Nanobody variants against a Cytophagales copper chaperone

Target, a copper chaperone from Cytophagales: MSQIEIFKTNVNNNSAAQKAVLHLSQDLPDYEFNFDLDDCDNVLRVMGSSINIERISRSMNQLGYECEVIS

Starting nanobody, numbered sequentially along its chain: QVQLQESGGGLVQAGGSLRLSCAASGNISGNSVMGWYRQAPGKEREFVAGIMSNGVLLYADSVKGRFTISRDNAKNTVYLQMNSLKPEDTAVYYCAVLVILTSRSVTATRYWGQGTQVTVSS

The two are predicted to dock like this:
Amino acid sequence: MSQIEIFKTNVNNNSAAQKAVLHLSQDLPDYEFNFDLDDCDNVLRVMGSSINIERISRSMNQLGYECEVIS
Amino acid sequence: QVQLQESGGGLVQAGGSLRLSCAASGNISGNSVMGWYRQAPGKEREFVAGIMSNGVLLYADSVKGRFTISRDNAKNTVYLQMNSLKPEDTAVYYCAVLVILTSRSVTATRYWGQGTQVTVSS
């Protein structure tokens, strides 16, 4: 039952994305994360089961980034 | 591809100490964080402590001042010294490696050990 959710973000550089995946991975250890920085929406892909969209958005907001599901 | 073996768990009385070890085998390239998570019965798995490949140490607030993480680079092994143990520290402790690979995208991949039981009796 693995799912993928895709989020639009304003994470626009490699250093910010590395810090963000570190934070997300600590906060939400049962999900996997990928930032596609070539995408015009700077998408974050989250893979896992029972993906909690609000919790992912909150974790990104705590870092100071916008994060909105676009699936 | 990356295999992790924990050891050092067991039963200890409150106030006591334990030292966990995690030996990693396999190829770890790129930036990484080696460390520990724990899961108590009926709870979500939570971060405990980690050490980044650049040497930065990370601790959950609940363990700061009581737990110390360290690394033997030659053995590719991370240690968790757990002092002043409390019954609420009772959990299965999992070694984990987070590998962060950067290219046109940034991907985080996590590898888990099988876990070691730590039980703190009052």

All structures and outcomes described here are computed predictions, and none has been measured.

The first variant makes the swaps I100P and T102V in the nanobody's CDR3, and the modelled interaction gets weaker than in the starting design. I100 rests against target V21, whereas proline meets target Q18. V102 keeps the threonine's contact with target N14 and adds Q18. Other contacts rearrange too, and nanobody V106 also loses target V21. Poorer cover of that hydrophobic side chain is a plausible cost, and the starting design remains the running best.

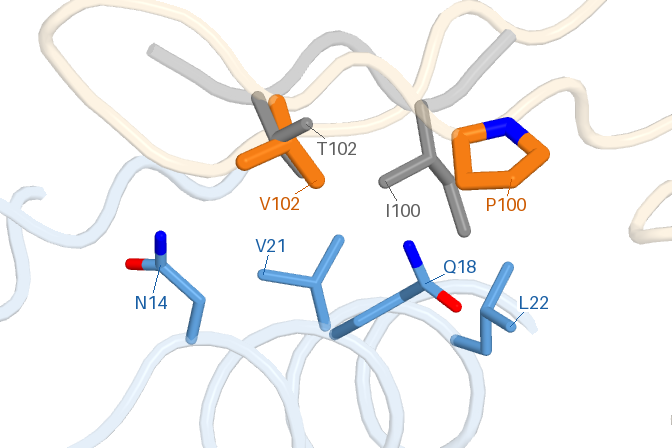
I100P and T102V near target N14, Q18, V21 and L22, with old side chains in gray, new ones in orange and target residues in blue. Throughout, dashed lines are the polar contacts of just the one model drawn; a bond that most other predictions lack is treated as absent in the text.

With R104H and S105N in CDR3, predicted affinity is about unchanged. The salt bridge from R104 to target D38 gives way to a histidine that only grazes L37 and D38. Position 105 trades a hydrogen bond to target N34 for contact with D36. Neither of these polar bonds seems essential here, and the swaps are not kept.

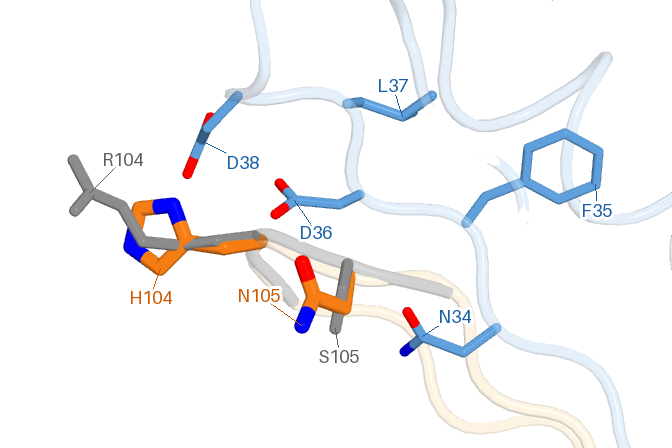
R104H and S105N beside the target stretch from N34 to D38.

The CDR3 pair S103A and R110Y lowers predicted affinity. Alanine loses the serine's faint contact with target N14. Tyrosine still lies against target S25 and P29 and hydrogen bonds to the S25 backbone, but it lacks the arginine's bond to the P29 backbone. That missing bond may contribute, although the swaps cannot be separated.

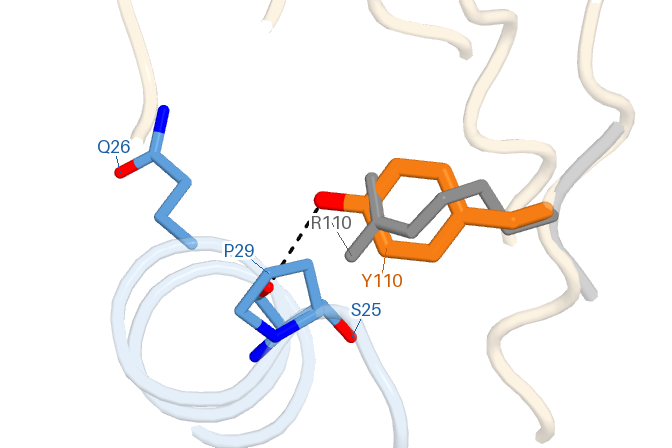
R110Y with target S25, Q26 and P29.

T109M and R110N, late in CDR3, make the modelled interaction much stronger. T109 has no stable partner on the target, while the longer methionine reaches target E32, perhaps lying along the carbon portion of its side chain. N110 keeps the hydrogen bond to the target P29 backbone and sheds the arginine's other contacts. The gain could come from the added packing, from a shorter and less flexible hydrogen bond donor, or from both. This variant becomes the running best.

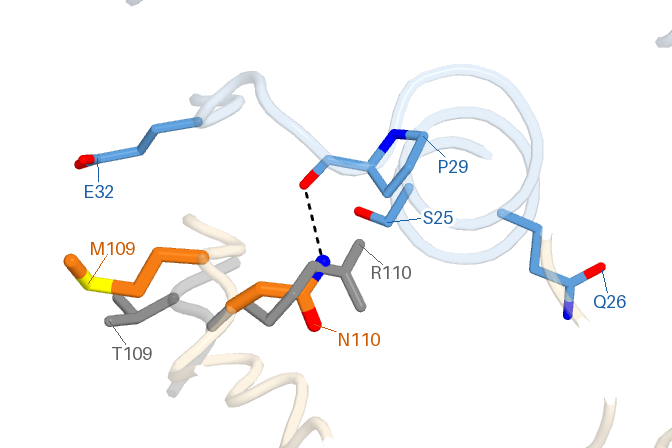
T109M and R110N with target S25, Q26, P29 and E32.

Adding N31A in CDR1 and T107S in CDR3 leaves predicted affinity roughly level. Alanine cannot make the hydrogen bond from N31 to target Q18. S107 loses the threonine's bond to target N34 and only brushes F33 and N34. Such bonds can be worth little when water readily replaces them, which may be the case here. The running best is unchanged.

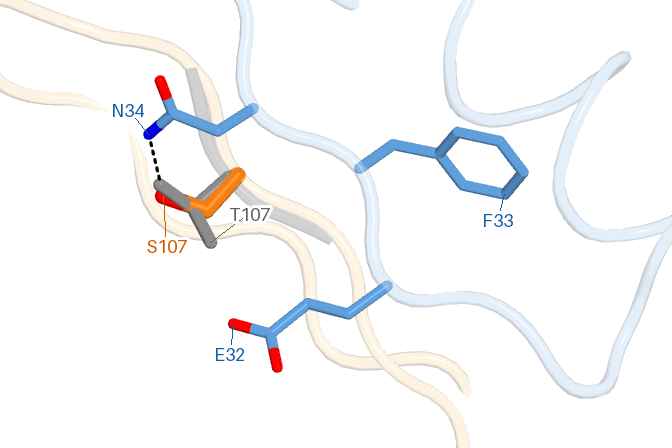
T107S alongside target E32, F33 and N34.

When CDR3 takes L98R and R104Q, the modelled interface deteriorates sharply. In the running best, L98 sits against L22 and S25 on the target helix, and R104 only skims target L37 and D38. The variant cannot be placed reliably on the target, so its contacts are unknown. A likely difficulty is that a long, charged side chain replaces a leucine used for packing.

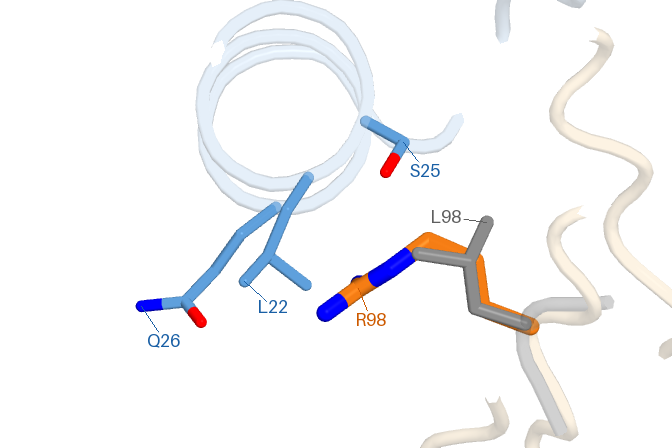
L98R with target L22, S25 and Q26.

Predicted affinity falls steeply with L98Q and I100V, both in CDR3. The original leucine and isoleucine together cover target V21, L22 and S25. Glutamine is polar and valine has less reach, so either might loosen this largely hydrophobic contact. No dependable bound arrangement is predicted against which to check that idea.

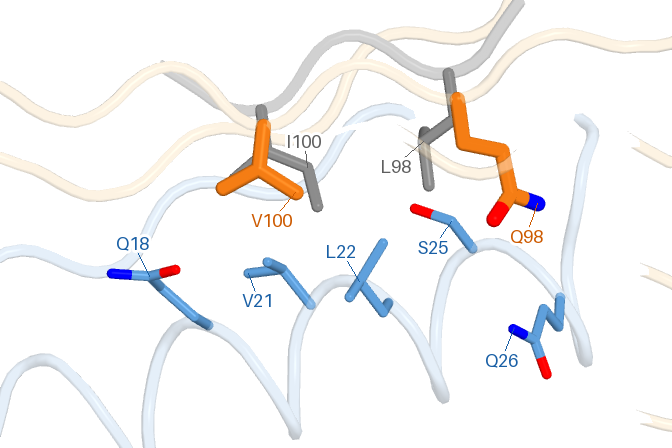
L98Q and I100V by target Q18, V21, L22, S25 and Q26.

The next variant carries T102Q and T107V in CDR3, and its modelled interaction is weaker. Q102 presses against target Q18 and hydrogen bonds to it, where threonine makes only light contact. V107 touches target E32 and N34 but has no hydroxyl to bond with N34. The contacts do not explain the decline well, since the earlier variant containing T107S loses the same bond with no net cost.

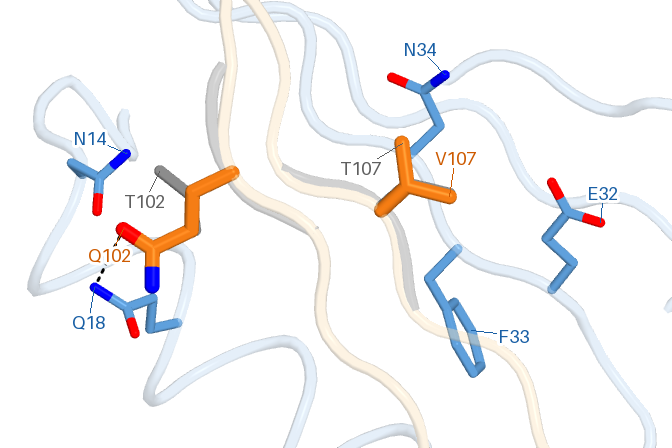
T102Q and T107V with target N14, Q18, E32, F33 and N34.

V106F and T107F place neighbouring aromatic rings in CDR3, and predicted affinity drops a long way. In the running best, V106 nestles among target A17, Q18 and V21 while its backbone pairs with F35, and T107 hydrogen bonds to target N34. The variant has no trustworthy placement. The rings may be too bulky to let CDR3 lie along the target strand.

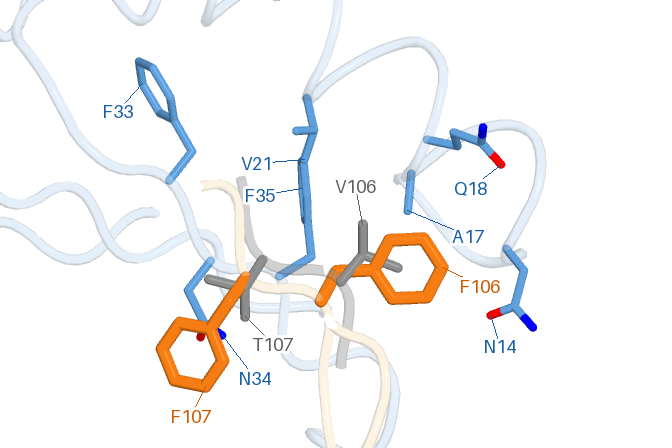
V106F and T107F among target A17, Q18, V21, F33, N34 and F35.

With T102V and T107S in CDR3, the modelled interface improves. V102 settles against target Q18, which the threonine only grazes, and S107 stays in contact with target N34 without the former hydrogen bond. Firmer packing at Q18 may help, but each swap has already appeared with another partner and no gain, so neither can take the credit alone. Both join M109 and N110 in the new running best.

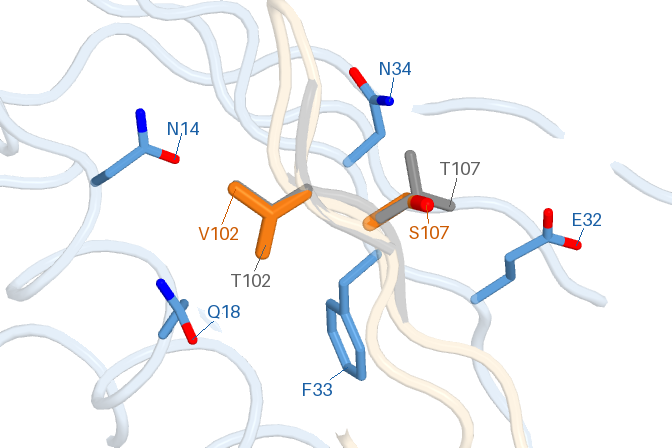
T102V and T107S with target N14, Q18, E32, F33 and N34.

L58F in CDR2 together with N110I in CDR3 weakens the modelled interaction. Phenylalanine makes fuller contact with target L22 than leucine does. Isoleucine leans on target P29, but its side chain cannot hydrogen bond to the backbone there. Nanobody R45 also loses a salt bridge to target D30, and nanobody M52 and M109 part from target L22 and E32, respectively. These losses seem to outweigh the packing gained here and elsewhere.

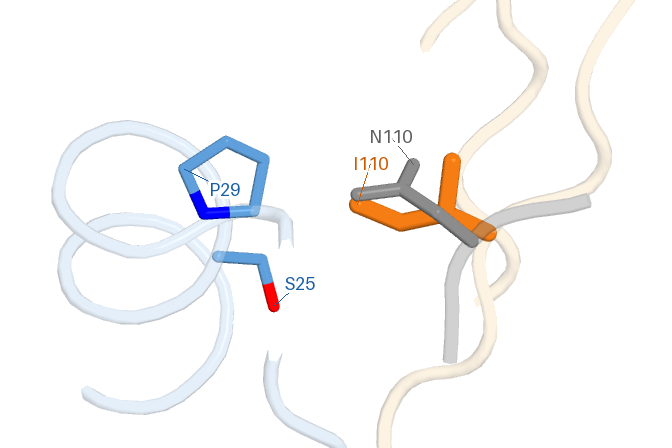
N110I next to target S25 and P29.

The CDR3 swaps S105V and V106S bring a large fall in predicted affinity. V105 lies against target N34 and D36, without the serine's hydrogen bond to N34. S106 retains the backbone pairing with target F35 but loses the valine's packing against N14, A17, Q18 and V21. This suggests that backbone pairing is not enough at position 106, and that a nonpolar side chain is needed to fill the space beside the helix.

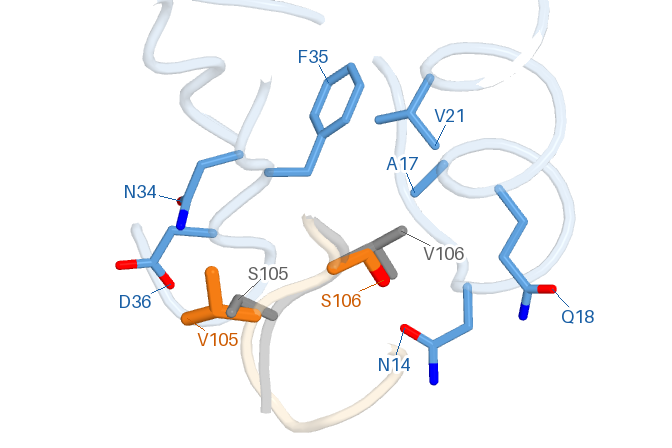
S105V and V106S with target N14, A17, Q18, V21 and N34 to D36.

Predicted affinity rises with V102T and S103G in CDR3. Position 102 returns to its original threonine and keeps the contact with target Q18. Where S103 barely reaches target N14, G103 forms a hydrogen bond to it through its backbone. Glycine allows backbone angles that other residues disfavor, which may let the loop turn toward N14, though its effect is not isolated. This variant is carried forward as the running best.

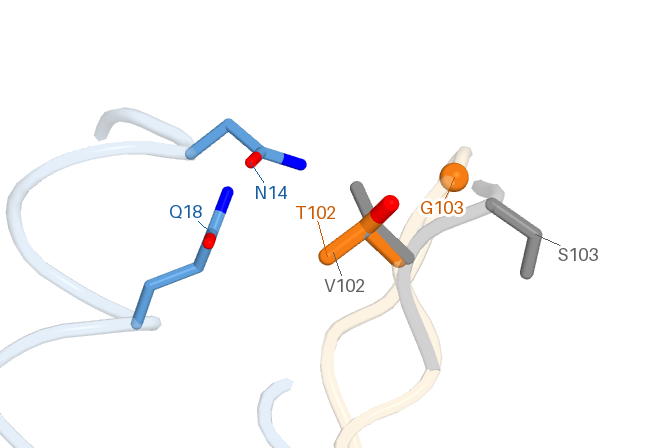
V102T and S103G near target N14 and Q18.

Combining S107A and N110F in CDR3 makes the modelled interface deteriorate. Alanine touches target N34 much as serine does. F110 covers target S25 and P29 but gives up the hydrogen bond to the P29 backbone. Nanobody R45 loses its salt bridge to target D30, and nanobody G103 its bond to target N14. As with isoleucine, nonpolar contact at 110 appears to be a poor substitute for the asparagine's hydrogen bond.

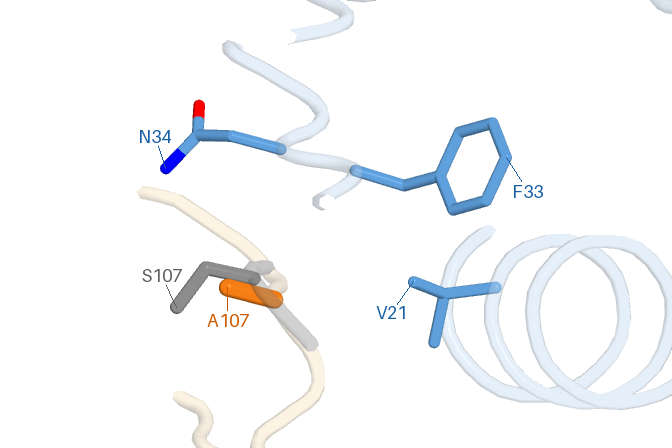
S107A with target V21, F33 and N34.

A variant with L98Q and V106K in CDR3 has a far weaker modelled interaction. In the running best, L98 contacts target S25, and V106 fits against target N14, A17, Q18 and V21. No reliable complex emerges after the swaps. Burying a lysine's charge in the valine's place would probably be costly, but L98Q also appears in an earlier steep decline and may contribute as much.

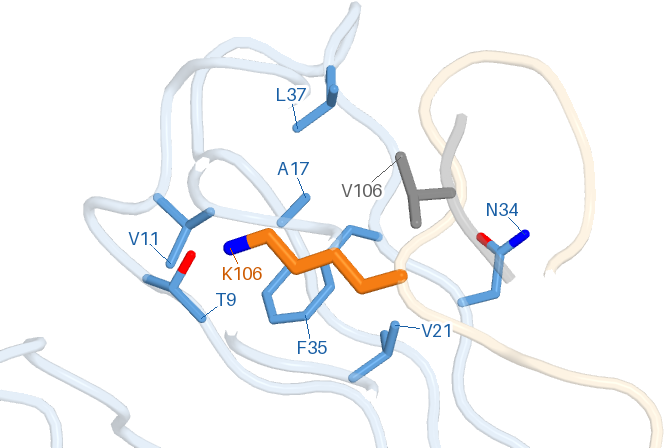
V106K laid onto the earlier design's pose, among target T9, V11, A17, V21, F35 and L37.

L98F and S105D, both in CDR3, send predicted affinity down sharply. F98 extends the leucine's contact with target S25 to Q26 and P29. D105 preserves the hydrogen bond to target N34 but brings a negative charge close to target D36. Among other shifts, nanobody E44 loses its salt bridge to target R55, and nanobody G103 its bond to target N14. Charge repulsion and displacement by the larger ring are both plausible causes.

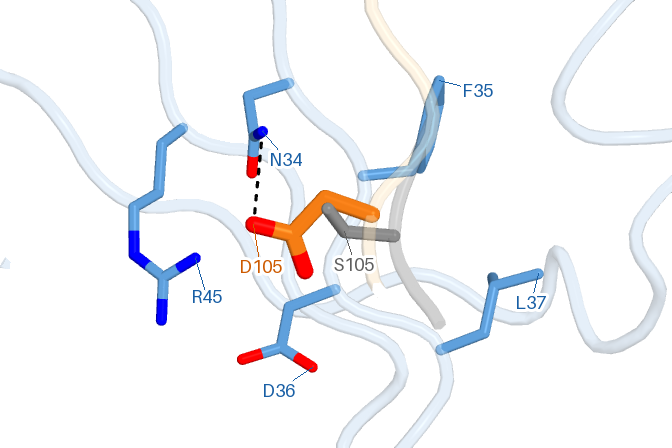
S105D with target N34, F35, D36 and L37.

The modelled interaction gets weaker with T102I and V106L in CDR3. Isoleucine maintains the threonine's contact with target Q18. L106 still pairs with the target F35 backbone and meets A17, Q18 and V21, but no longer N14. The hydrogen bonds from nanobody N31 to target Q18 and from nanobody G103 to target N14 disappear, so the larger side chains may be nudging the loops out of position.

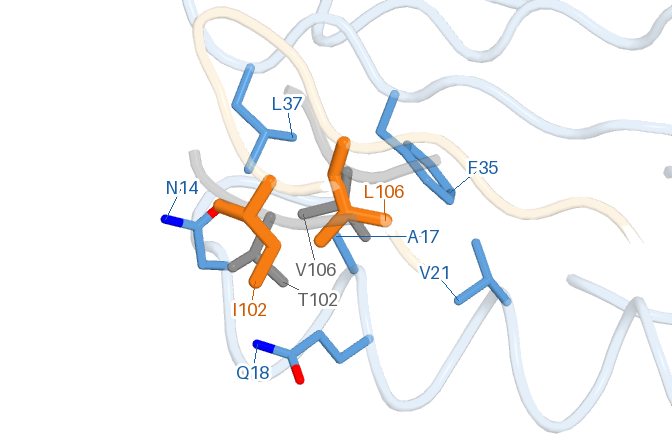
T102I and V106L with target N14, A17, Q18, V21, F35 and L37.

With L58Y in CDR2 and I100L in CDR3, the modelled interface deteriorates greatly. Tyrosine, like the leucine it replaces, only skims target L22 and Q26. L100 keeps target V21 and adds L22. However, nanobody A108 loses target V21, nanobody V106 loses target N14, and the salt bridge from nanobody R45 to target D30 breaks. Different branching at 100 may disturb its neighbours, though the contacts hardly account for so large a drop.

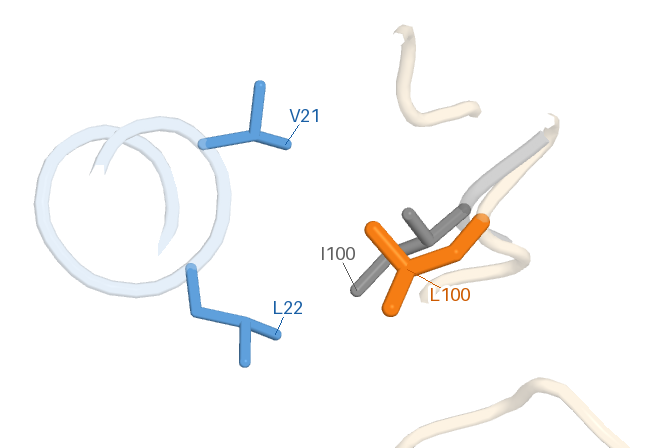
I100L against target V21 and L22.

G103P and N110G in CDR3 make predicted affinity fall heavily. In the running best, G103 hydrogen bonds to target N14 and N110 to the target P29 backbone, but the variant yields no credible bound structure. Proline restricts the backbone and lacks an amide hydrogen, while glycine at 110 removes the bonding side chain. Either could unsettle the loop.

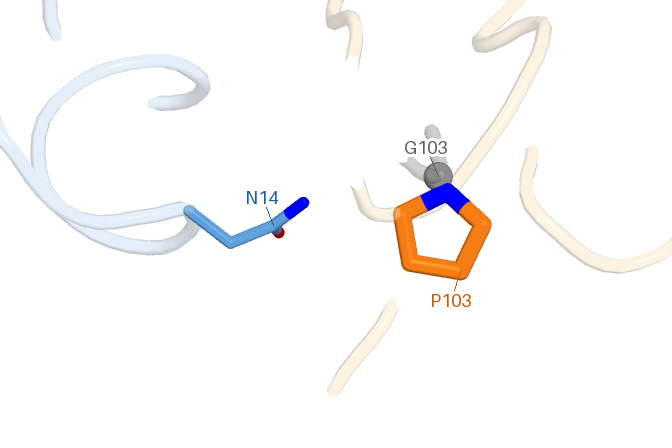
G103P beside target N14.

The best design overall is the variant that introduces V102T and S103G. It differs from the starting nanobody by S103G, T107S, T109M and R110N. Its predicted affinity is much higher than at the start, and its interface is modelled with confidence.

Final nanobody: QVQLQESGGGLVQAGGSLRLSCAASGNISGNSVMGWYRQAPGKEREFVAGIMSNGVLLYADSVKGRFTISRDNAKNTVYLQMNSLKPEDTAVYYCAVLVILTGRSVSAMNYWGQGTQVTVSS

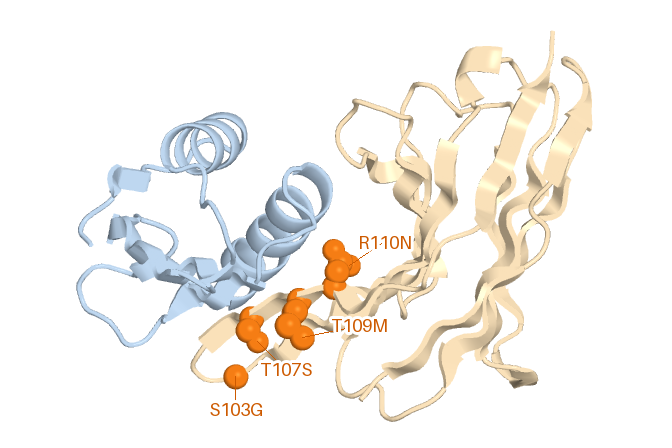
The whole final complex, with the target in pale blue, the nanobody in pale orange and side chains that differ from the start as orange spheres.

Against this target, the predictions favor a CDR3 that runs along the target strand while covering the adjacent helix. The backbones of nanobody R104, V106 and A108 pair with target L37, F35 and F33, respectively. Nanobody L98, I100, V106 and A108 supply aliphatic side chains to the helix face around target V21 and S25. Shape appears to matter as well as hydrophobicity, since every variant that alters L98, I100 or V106 has lower predicted affinity, even with conservative swaps. Because swaps always come in pairs, these preferences for single positions are inferences.

Around that core, the predictions favor a compact threonine or valine at 102 against target Q18, glycine at 103 near target N14, and small, uncharged polar residues at 105 and 107 by target N34. They also favor methionine at 109 against target E32, together with asparagine at 110 bonding to the target P29 backbone. Nanobody N31 and M52 add contacts with target Q18 and L22. The framework takes part as well, although none of its positions is varied: nanobody Y37, F47 and W112 gather around target S25, Q26 and P29, while nanobody E44 and R45 form salt bridges with target R55 and D30.

The predictions argue against polar, charged or bulkier side chains at 98 and 106, proline at 100 or 103, a negative charge at 105 beside target D36, and residues at 110 that give up the hydrogen bond to the target P29 backbone.